# Fitting a nanobody to the helical face of a HEAT repeat protein

The surface covered by this nanobody was mostly helical, with a few loop residues at its edges, and it mixed exposed aromatic side chains with acidic ones. It belonged to a HEAT repeat domain-containing protein from Gammaproteobacteria.

Target sequence: MNAQEFAEVVELLKSKDAMTYEDGYFSLLGNVDRYLAELVALMQAEAEPSMRGKYIELLGDCSTKEVIPILEAELSSSHREVRFWAYSQLAHNDHPEAKEISRKYKEDNPNEDWY

Starting nanobody (VHH): QVQLQESGGGLVQPGGSLRLSCAASGTFFAPIRMGWYRQAPGKERELVASIDLFGSPLYAESVEGRFTISRDNVKNTLYLQMNSLKPEDTAMYYCRDLYRGSWGQGTQVTVSS

Backbone model:
């Protein structure tokens, strides 16, 4: 995937059509590690909680530990949907550090019913 | 590997309603993205609706406003409420974990005129 293709695929995430959105989503999943910096920048610039959450959902597929502090920072969001996705992607992450962050978050925030 | 079992299909008249269910098992966590596909005779499977873990749904244009996808993350169950059914909705319906790619055996929906 080149930079022009990346930009085009990111626009598919704005679609309300299921097939169009999922085509974009799964094309990006294969490229999260390659475009990590760009996806983080898109997420950090996004003020709308639902769209920011979609970027966080994608970032959870990063294979390296680099994403973990980025996701952890989003646990402090004032928006429930953003905190939900940050928690979820830490809990689903394969790295033990991410799982421990999510476990402690849930222990410290018992009134948040995520599952 | 996630295991999926669909139910709730049947025969219904045009304009009728059905509710499909899909029980997911074999995972510690609810699947992040799930969807309903359908396959009519002689056609390819097509994505009808998808839903993320937060509960945000998306639809194919052909079913928008008539079908409602939902999920229960505690029961690990996916639902499809189908209203205002048309003969062209006749198909085998499958649930899928979009990440893992697993399919159930499907449940038949038949809308007879």
């Amino acid at each position: 995937m080149n930079a022009q293709e990346f930009a085009e695929v990111v626009e598919l995430l704005k679609s309300k059509d299921a097939m169009t959105y999922e085509d974009g989503y799964f094309s990006l999943l294969g490229n999260v590690d390659r475009y990590l910096a760009e996806l983080v920048a898109l997420m950090q610039a996004e003020a709308e909680p639902s769209m920011r959450g979609k970027y966080i959902e994608l970032l959870g597929d990063c294979s390296t530990k680099e994403v973990i502090p980025i996701l952890e920072a989003e646990l402090s969001s004032s928006h429930r949907e953003v905190r939900f996705w940050a928690y979820s992607q830490l809990a689903h992450n394969d790295h033990p550090e991410a799982k421990e962050i999510s476990r402690k978050y849930k222990e410290d925030n018992p009134n948040e019913d995520w599952y | 590997q996630v295991q999926l079992q669909e139910s709730g299909g049947g025969l219904v008249q045009p304009g009728g309603s059905l509710r499909l269910s899909c029980a997911a098992s074999g995972t510690f966590f609810a699947p992040i993205r799930m969807g309903w596909y359908r396959q009519a005779p002689g056609k390819e499977r097509e994505l009808v609706a998808s839903i993320d873990l937060f509960g945000s749904p998306l639809y194919a244009e052909s079913v928008e406003g008539r079908f409602t996808i939902s999920r229960d993350n505690v029961k690990n169950t996916l639902y499809l409420q189908m209203n205002s059914l048309k003969p062209e909705d006749t198909a085998m319906y499958y649930c899928r974990d979009l990440y893992r790619g697993s399919w159930g055996q499907g449940t038949q929906v038949t809308v007879s005129s």

Residues are numbered sequentially along each chain, without an antibody numbering scheme. Every structure and outcome here is a computer's prediction of the interface, and none was measured in a lab. Each trial made one edit to the best design so far.

## CDR1 and CDR3 against the target's helices

Trial 1 made the edit F29V in the binder's CDR1, where the phenylalanine had rested against the target's H92. The predicted verdict on binding was strongly unfavorable. The variant had no reliable placement on the target, so its contacts could not be read. A short, branched valine probably could not replace a broad ring lying against a histidine. F29 stayed.

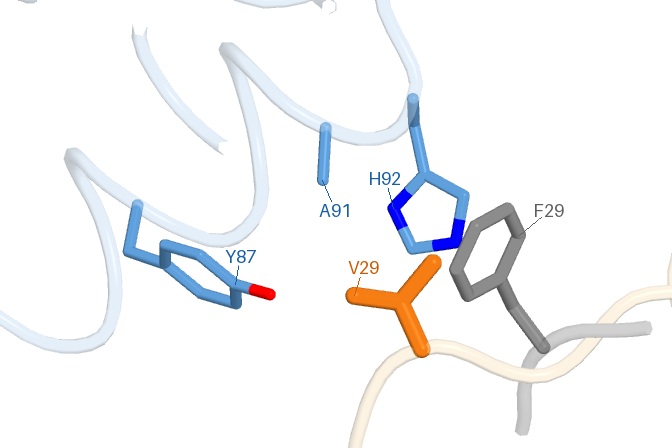
F29V near the target's Y87, A91 and H92, with the old side chain in gray, the new one in orange and target residues in blue. Here and below, any dashes link polar atoms that lie close in one sampled model; the description keeps to bonds found in a majority of the models.

Trial 2 tried Y99R in CDR3, replacing a tyrosine that lay against the target's Y25 and L29. Judged against the best design so far, the edit improved predicted binding. The arginine still touched L29, but it also formed a salt bridge with the target's D61 and hydrogen bonds to Y25, Q89 and the backbone of E57 and G60. Nearby, the binder's R33 gained a hydrogen bond to the target's Y21 and lost its packing against E57. A long, positive side chain with several hydrogen bond donors seemed well suited to this oxygen-rich patch. Y99R was carried forward.

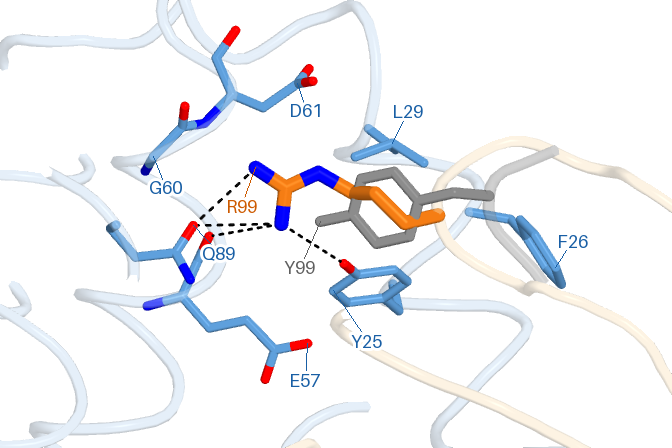
Y99R among the target's Y25, L29, E57, G60, D61 and Q89.

Trial 3 introduced R96Y, also in CDR3, where the arginine packed against the target's F26. What came out was a steep decline in predicted binding. The tyrosine only grazed F26. Arginine can bend to lay its chain or flat, charged tip against an aromatic ring, and the stiffer tyrosine may have been unable to follow. R96 was retained.

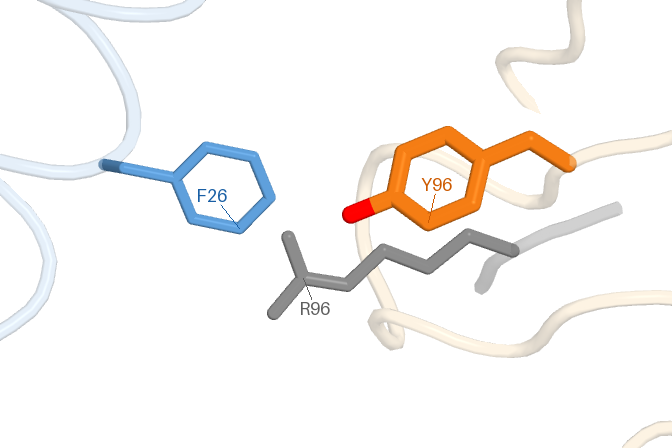
R96Y beside the target's F26.

Trial 4 returned to CDR1 with F29S, at a phenylalanine that now touched the target's A91 as well as H92. With serine there, the binder was expected to bind far less tightly. The serine made no lasting contact with the target. The binder's I32 also came away from E57 and H92, and its S50 lost a hydrogen bond to E22, although its F54 picked up the target's R80. The ring had probably helped to seat the neighboring residues too. The edit was dropped.

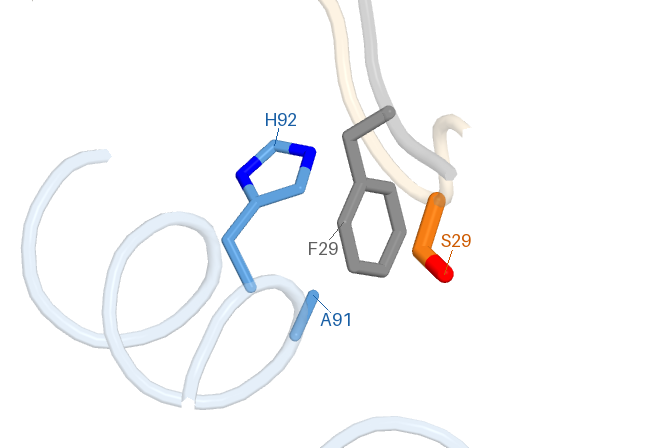
F29S near the target's A91 and H92, with the old binder laid onto the new pose.

Trial 5 modeled R33H in CDR1. This arginine packed against the target's Y21 and Y25, hydrogen-bonded to Y21, and formed salt bridges with E22 and E57. The edit appeared to impair predicted binding severely, and no trustworthy pose emerged. Histidine is shorter and mostly uncharged at neutral pH, so it was probably a poor substitute between two glutamates. R33 remained.

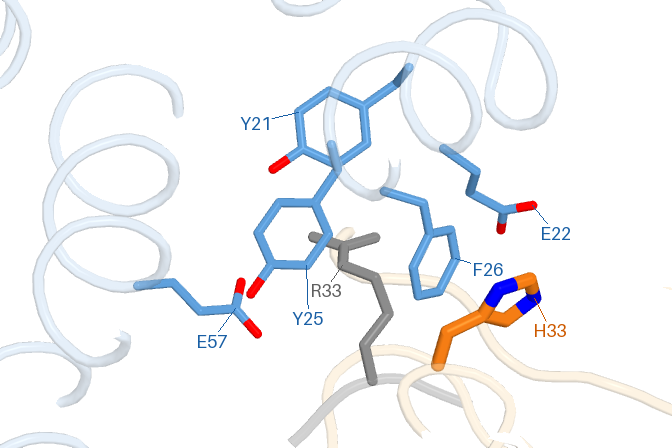
R33H with the target's Y21, E22, Y25, F26 and E57.

## CDR2 and the patch around the target's A18

Trial 6 concerned L58W in CDR2, where the leucine sat against the target's K16, A18 and Y21. The prediction classed this edit as strongly destabilizing for binding. Tryptophan kept all three contacts, reached the target's K54 and hydrogen-bonded to the backbone of S15. Meanwhile, the target's E22 lost its links to the binder's R33 and S50 and gained a hydrogen bond from the binder's Y37. The bulky ring may have nudged the binder out of its preferred fit, and the edit was set aside.

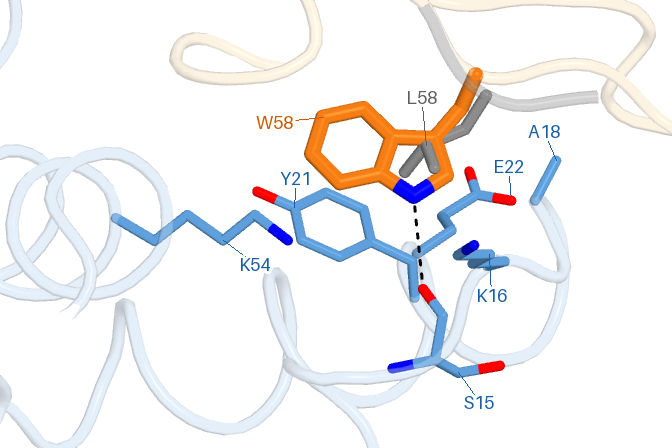
L58W among the target's S15, K16, A18, Y21, E22 and K54.

Trial 7 put a smaller ring in the same place with L58F, again replacing the leucine that touched K16, A18 and Y21. Here the predicted verdict was heavily unfavorable. Phenylalanine also kept those partners and added K54, while the binder's I32 lost contact with the target's W85. Both aromatics thus touched more of the target and fared worse, with different losses elsewhere. The contacts did not fully explain this, but leucine's size and shape likely suited the site better. L58 stayed.

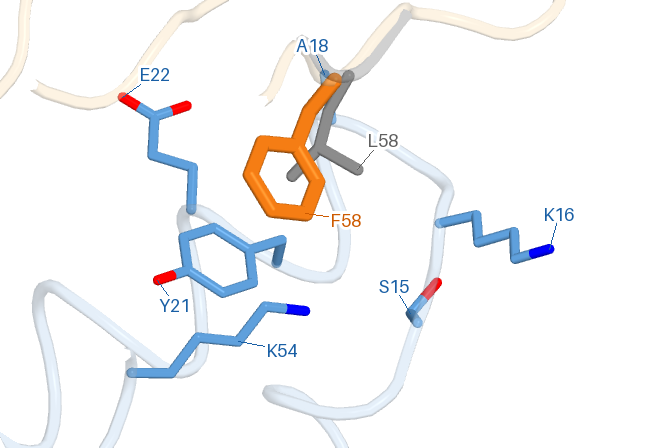
L58F with the target's S15, K16, A18, Y21, E22 and K54.

## Around the target's W85

Trial 8 trimmed one carbon from CDR1 with I32V. The isoleucine had packed against the target's E57, W85 and H92. Compared with the best design so far, the variant showed diminished predicted binding. Valine held no steady contact, and the binder's F29 lost A91 and H92 while its A30 lost a backbone hydrogen bond to H92. The binder's P31 touched H92 instead. That one carbon apparently helped hold the loop in position, and I32 was kept.

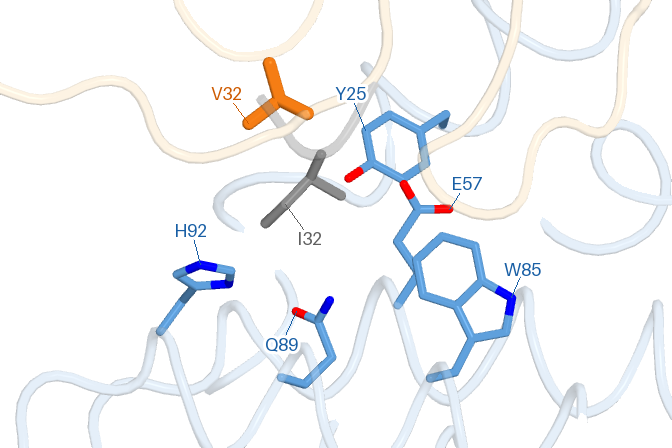
I32V near the target's Y25, E57, W85, Q89 and H92.

Trial 9 introduced L53R in CDR2, where leucine nestled against the target's F84, W85 and Y115. The result was a sharp drop in predicted binding, with no dependable pose to inspect. Arginine can pair with aromatic rings, but here it likely brought a charge that was costly to bury into a spot suited to a compact, nonpolar side chain. The edit went no further.

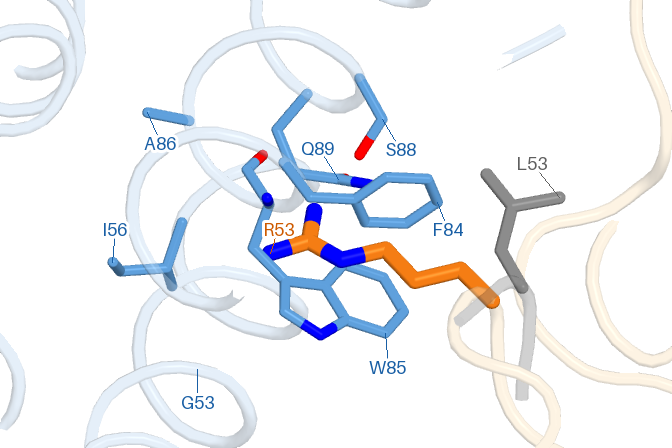
L53R near the target's F84, W85, S88 and Q89, with the variant laid onto the earlier design's pose.

## Polar side chains and backbone contacts

Trial 10 tested R99Q in CDR3, at the arginine that formed a salt bridge with the target's D61, touched L29 and hydrogen-bonded to Y25, E57, G60 and Q89. With glutamine, the binder was expected to bind less tightly. The new side chain found no stable partner on the target. Since tyrosine had also done less well than arginine here, hydrogen bonding ability alone seemed insufficient, and reach combined with positive charge probably mattered. R99 held its place.

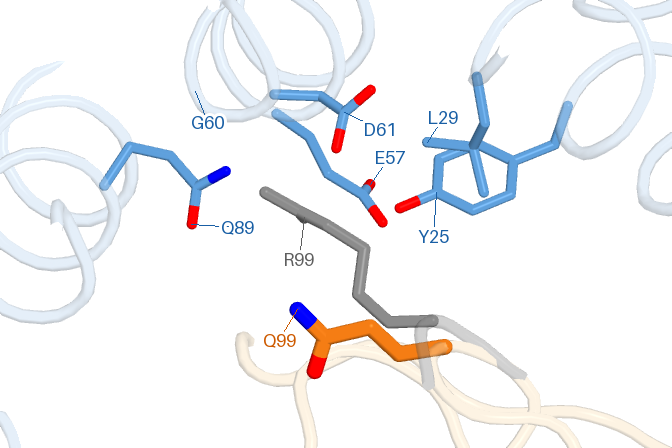
R99Q among the target's Y25, L29, E57, G60, D61 and Q89.

Trial 11 modeled Y59F in CDR2, where the tyrosine's backbone hydrogen-bonded to the backbone of the target's A18. The edit appeared to leave predicted binding essentially unaffected. Phenylalanine made the same bond, as might be expected when the missing hydroxyl had played no part in it. The best design so far kept Y59.

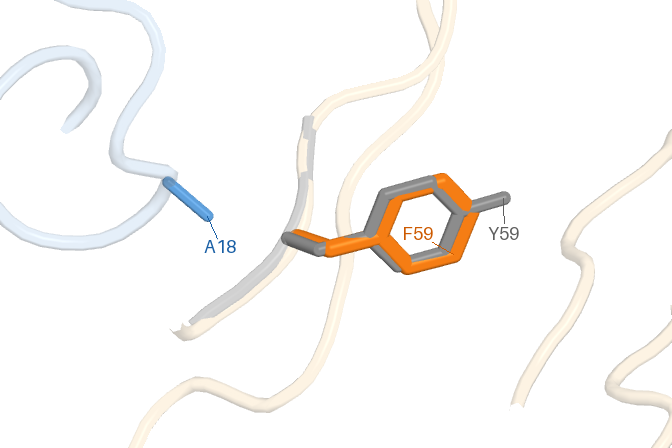
Y59F beside the target's A18.

Trial 12 was R33N, at the CDR1 arginine that engaged the target's Y21, E22, Y25 and E57. The computed verdict was that it greatly destabilized binding. As with histidine, the binder could not be placed with confidence. Both replacements were polar, but neither offered arginine's length or dependable positive charge, which suggested that this site needed one or both. R33 was left in place.

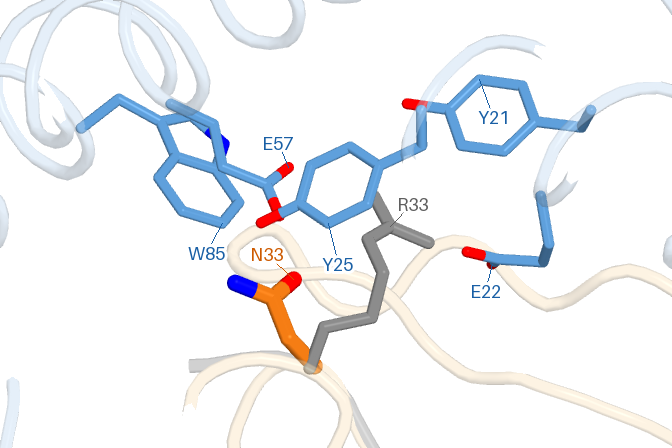
R33N near the target's Y21, E22, Y25, E57 and W85, with the variant laid onto the earlier design's pose.

## The two flanks, near the target's H92 and A18

Trial 13 made the edit A30P in CDR1, where the alanine's backbone hydrogen-bonded to the target's H92. The predicted verdict on binding was favorable. Proline gave up that bond and packed against the target's Y115. Across the interface, the target's E22 traded the binder's R33 and S50 for a hydrogen bond and packing with the framework residue Y37, and R33 moved near the target's like-charged K54.

Proline restricts the backbone, so it may have steadied the loop while adding a nonpolar contact. A similar exchange at E22 had accompanied L58W, so that shift alone was unlikely to explain either outcome. A30P joined Y99R in the best design so far.

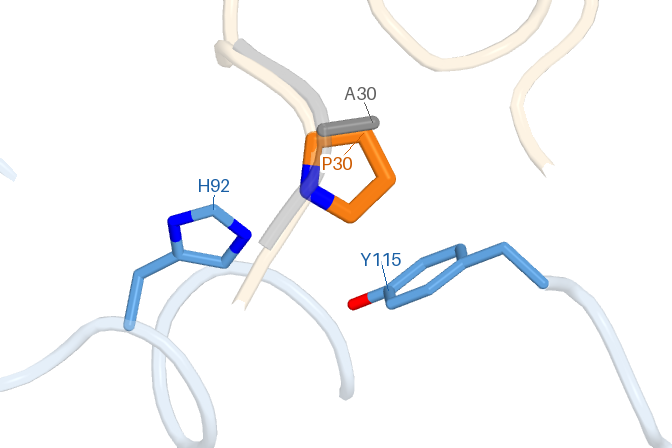
A30P with the target's H92 and Y115.

Trial 14 reversed a charge in CDR3 with R96D, at the arginine lying against the target's F26. Measured by prediction against the best design so far, binding was greatly diminished. Aspartate made no persistent contact. The target's E22 switched back from the binder's Y37 to R33 and S50, and the binder's L47 touched M19, while R33 lost its hydrogen bond to Y21 and moved away from K54. Like tyrosine, aspartate failed to hold F26, the simplest explanation for both results, and a negative charge may also have been unwelcome on this acidic face. R96 stayed.

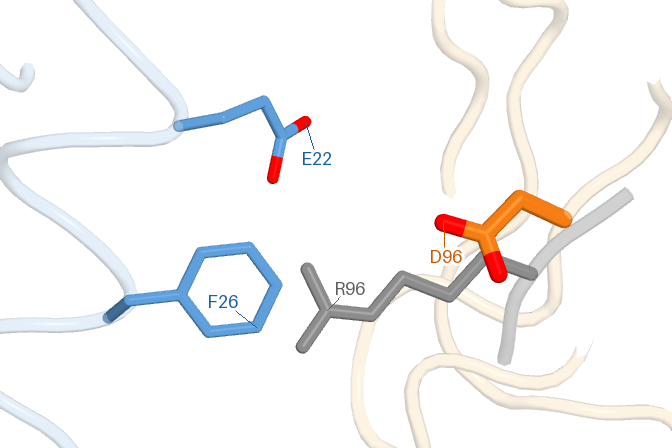
R96D near the target's E22 and F26.

Trial 15 introduced F29T in CDR1, where the ring by now touched the target's A91, H92 and Y115. What followed was a large fall in predicted binding and no credible pose. Valine, serine and threonine differ in polarity, yet all three did badly, which pointed to the loss of the large ring as the shared cause. F29 was retained.

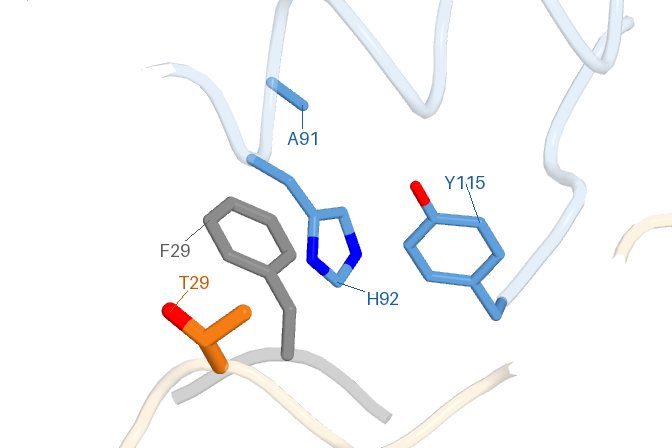
F29T near the target's A91, H92 and Y115, with the variant laid onto the earlier design's pose.

Trial 16 tried Y59K, at the CDR2 residue whose backbone bonded to the target's A18. With lysine, the binder was expected to bind about as tightly as before. The backbone hydrogen bond survived even this change from a ring to a charged chain, suggesting that the side chain contributed little to the interface. The edit was not adopted.

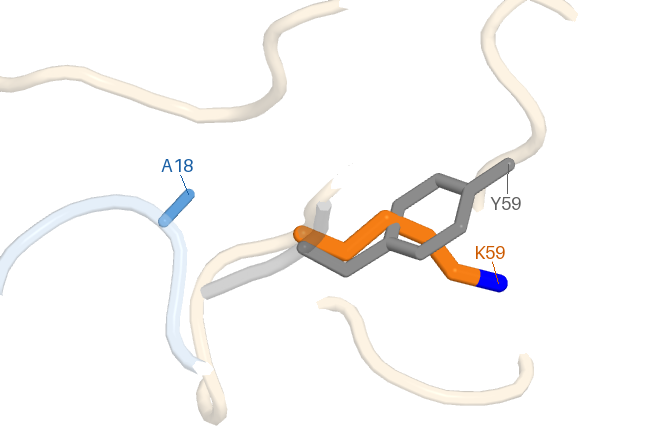
Y59K beside the target's A18.

## What this target wants from a binder

The best design overall carried Y99R and A30P. It had a confidently modeled interface and was predicted to bind far better than the starting nanobody.

Final sequence: QVQLQESGGGLVQPGGSLRLSCAASGTFFPPIRMGWYRQAPGKERELVASIDLFGSPLYAESVEGRFTISRDNVKNTLYLQMNSLKPEDTAMYYCRDLRRGSWGQGTQVTVSS

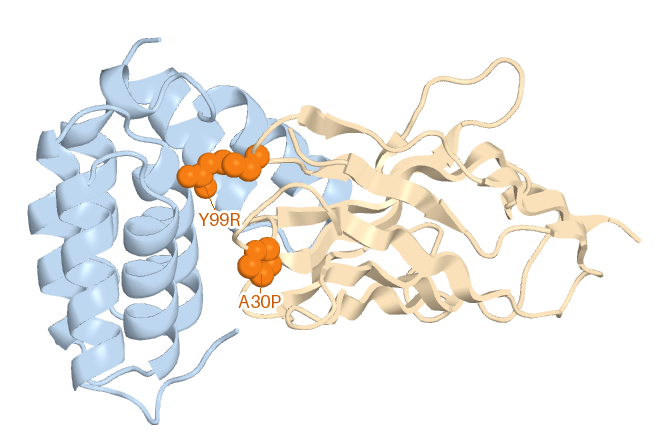
The whole final complex, with the target in pale blue, the binder in pale orange and the side chains that differ from the start as orange spheres.

The predictions favored arginine at three binder positions. R99 reached the target's D61, Q89 and the backbone of E57 and G60. R33 lay against Y21 and Y25 and paired with E57, while R96 packed on F26. Every alternative examined at these positions, whether aromatic, neutral polar or acidic, did worse.

They also favored closely fitted nonpolar side chains on the binder: a large ring at 29 against the target's A91, H92 and Y115, proline at 30 against Y115, and isoleucine at 32 against E57, W85 and H92. Leucine was preferred at 53, against F84, W85 and Y115, and at 58, against K16, A18 and Y21. Position 59 bonded through its backbone and accepted tyrosine, phenylalanine or lysine about equally.

By these predictions, the edits to avoid were shrinking the binder's F29 or I32, replacing any of the three arginines, putting a positive charge at 53 and placing an aromatic ring at 58, even though such a ring touched more of the target.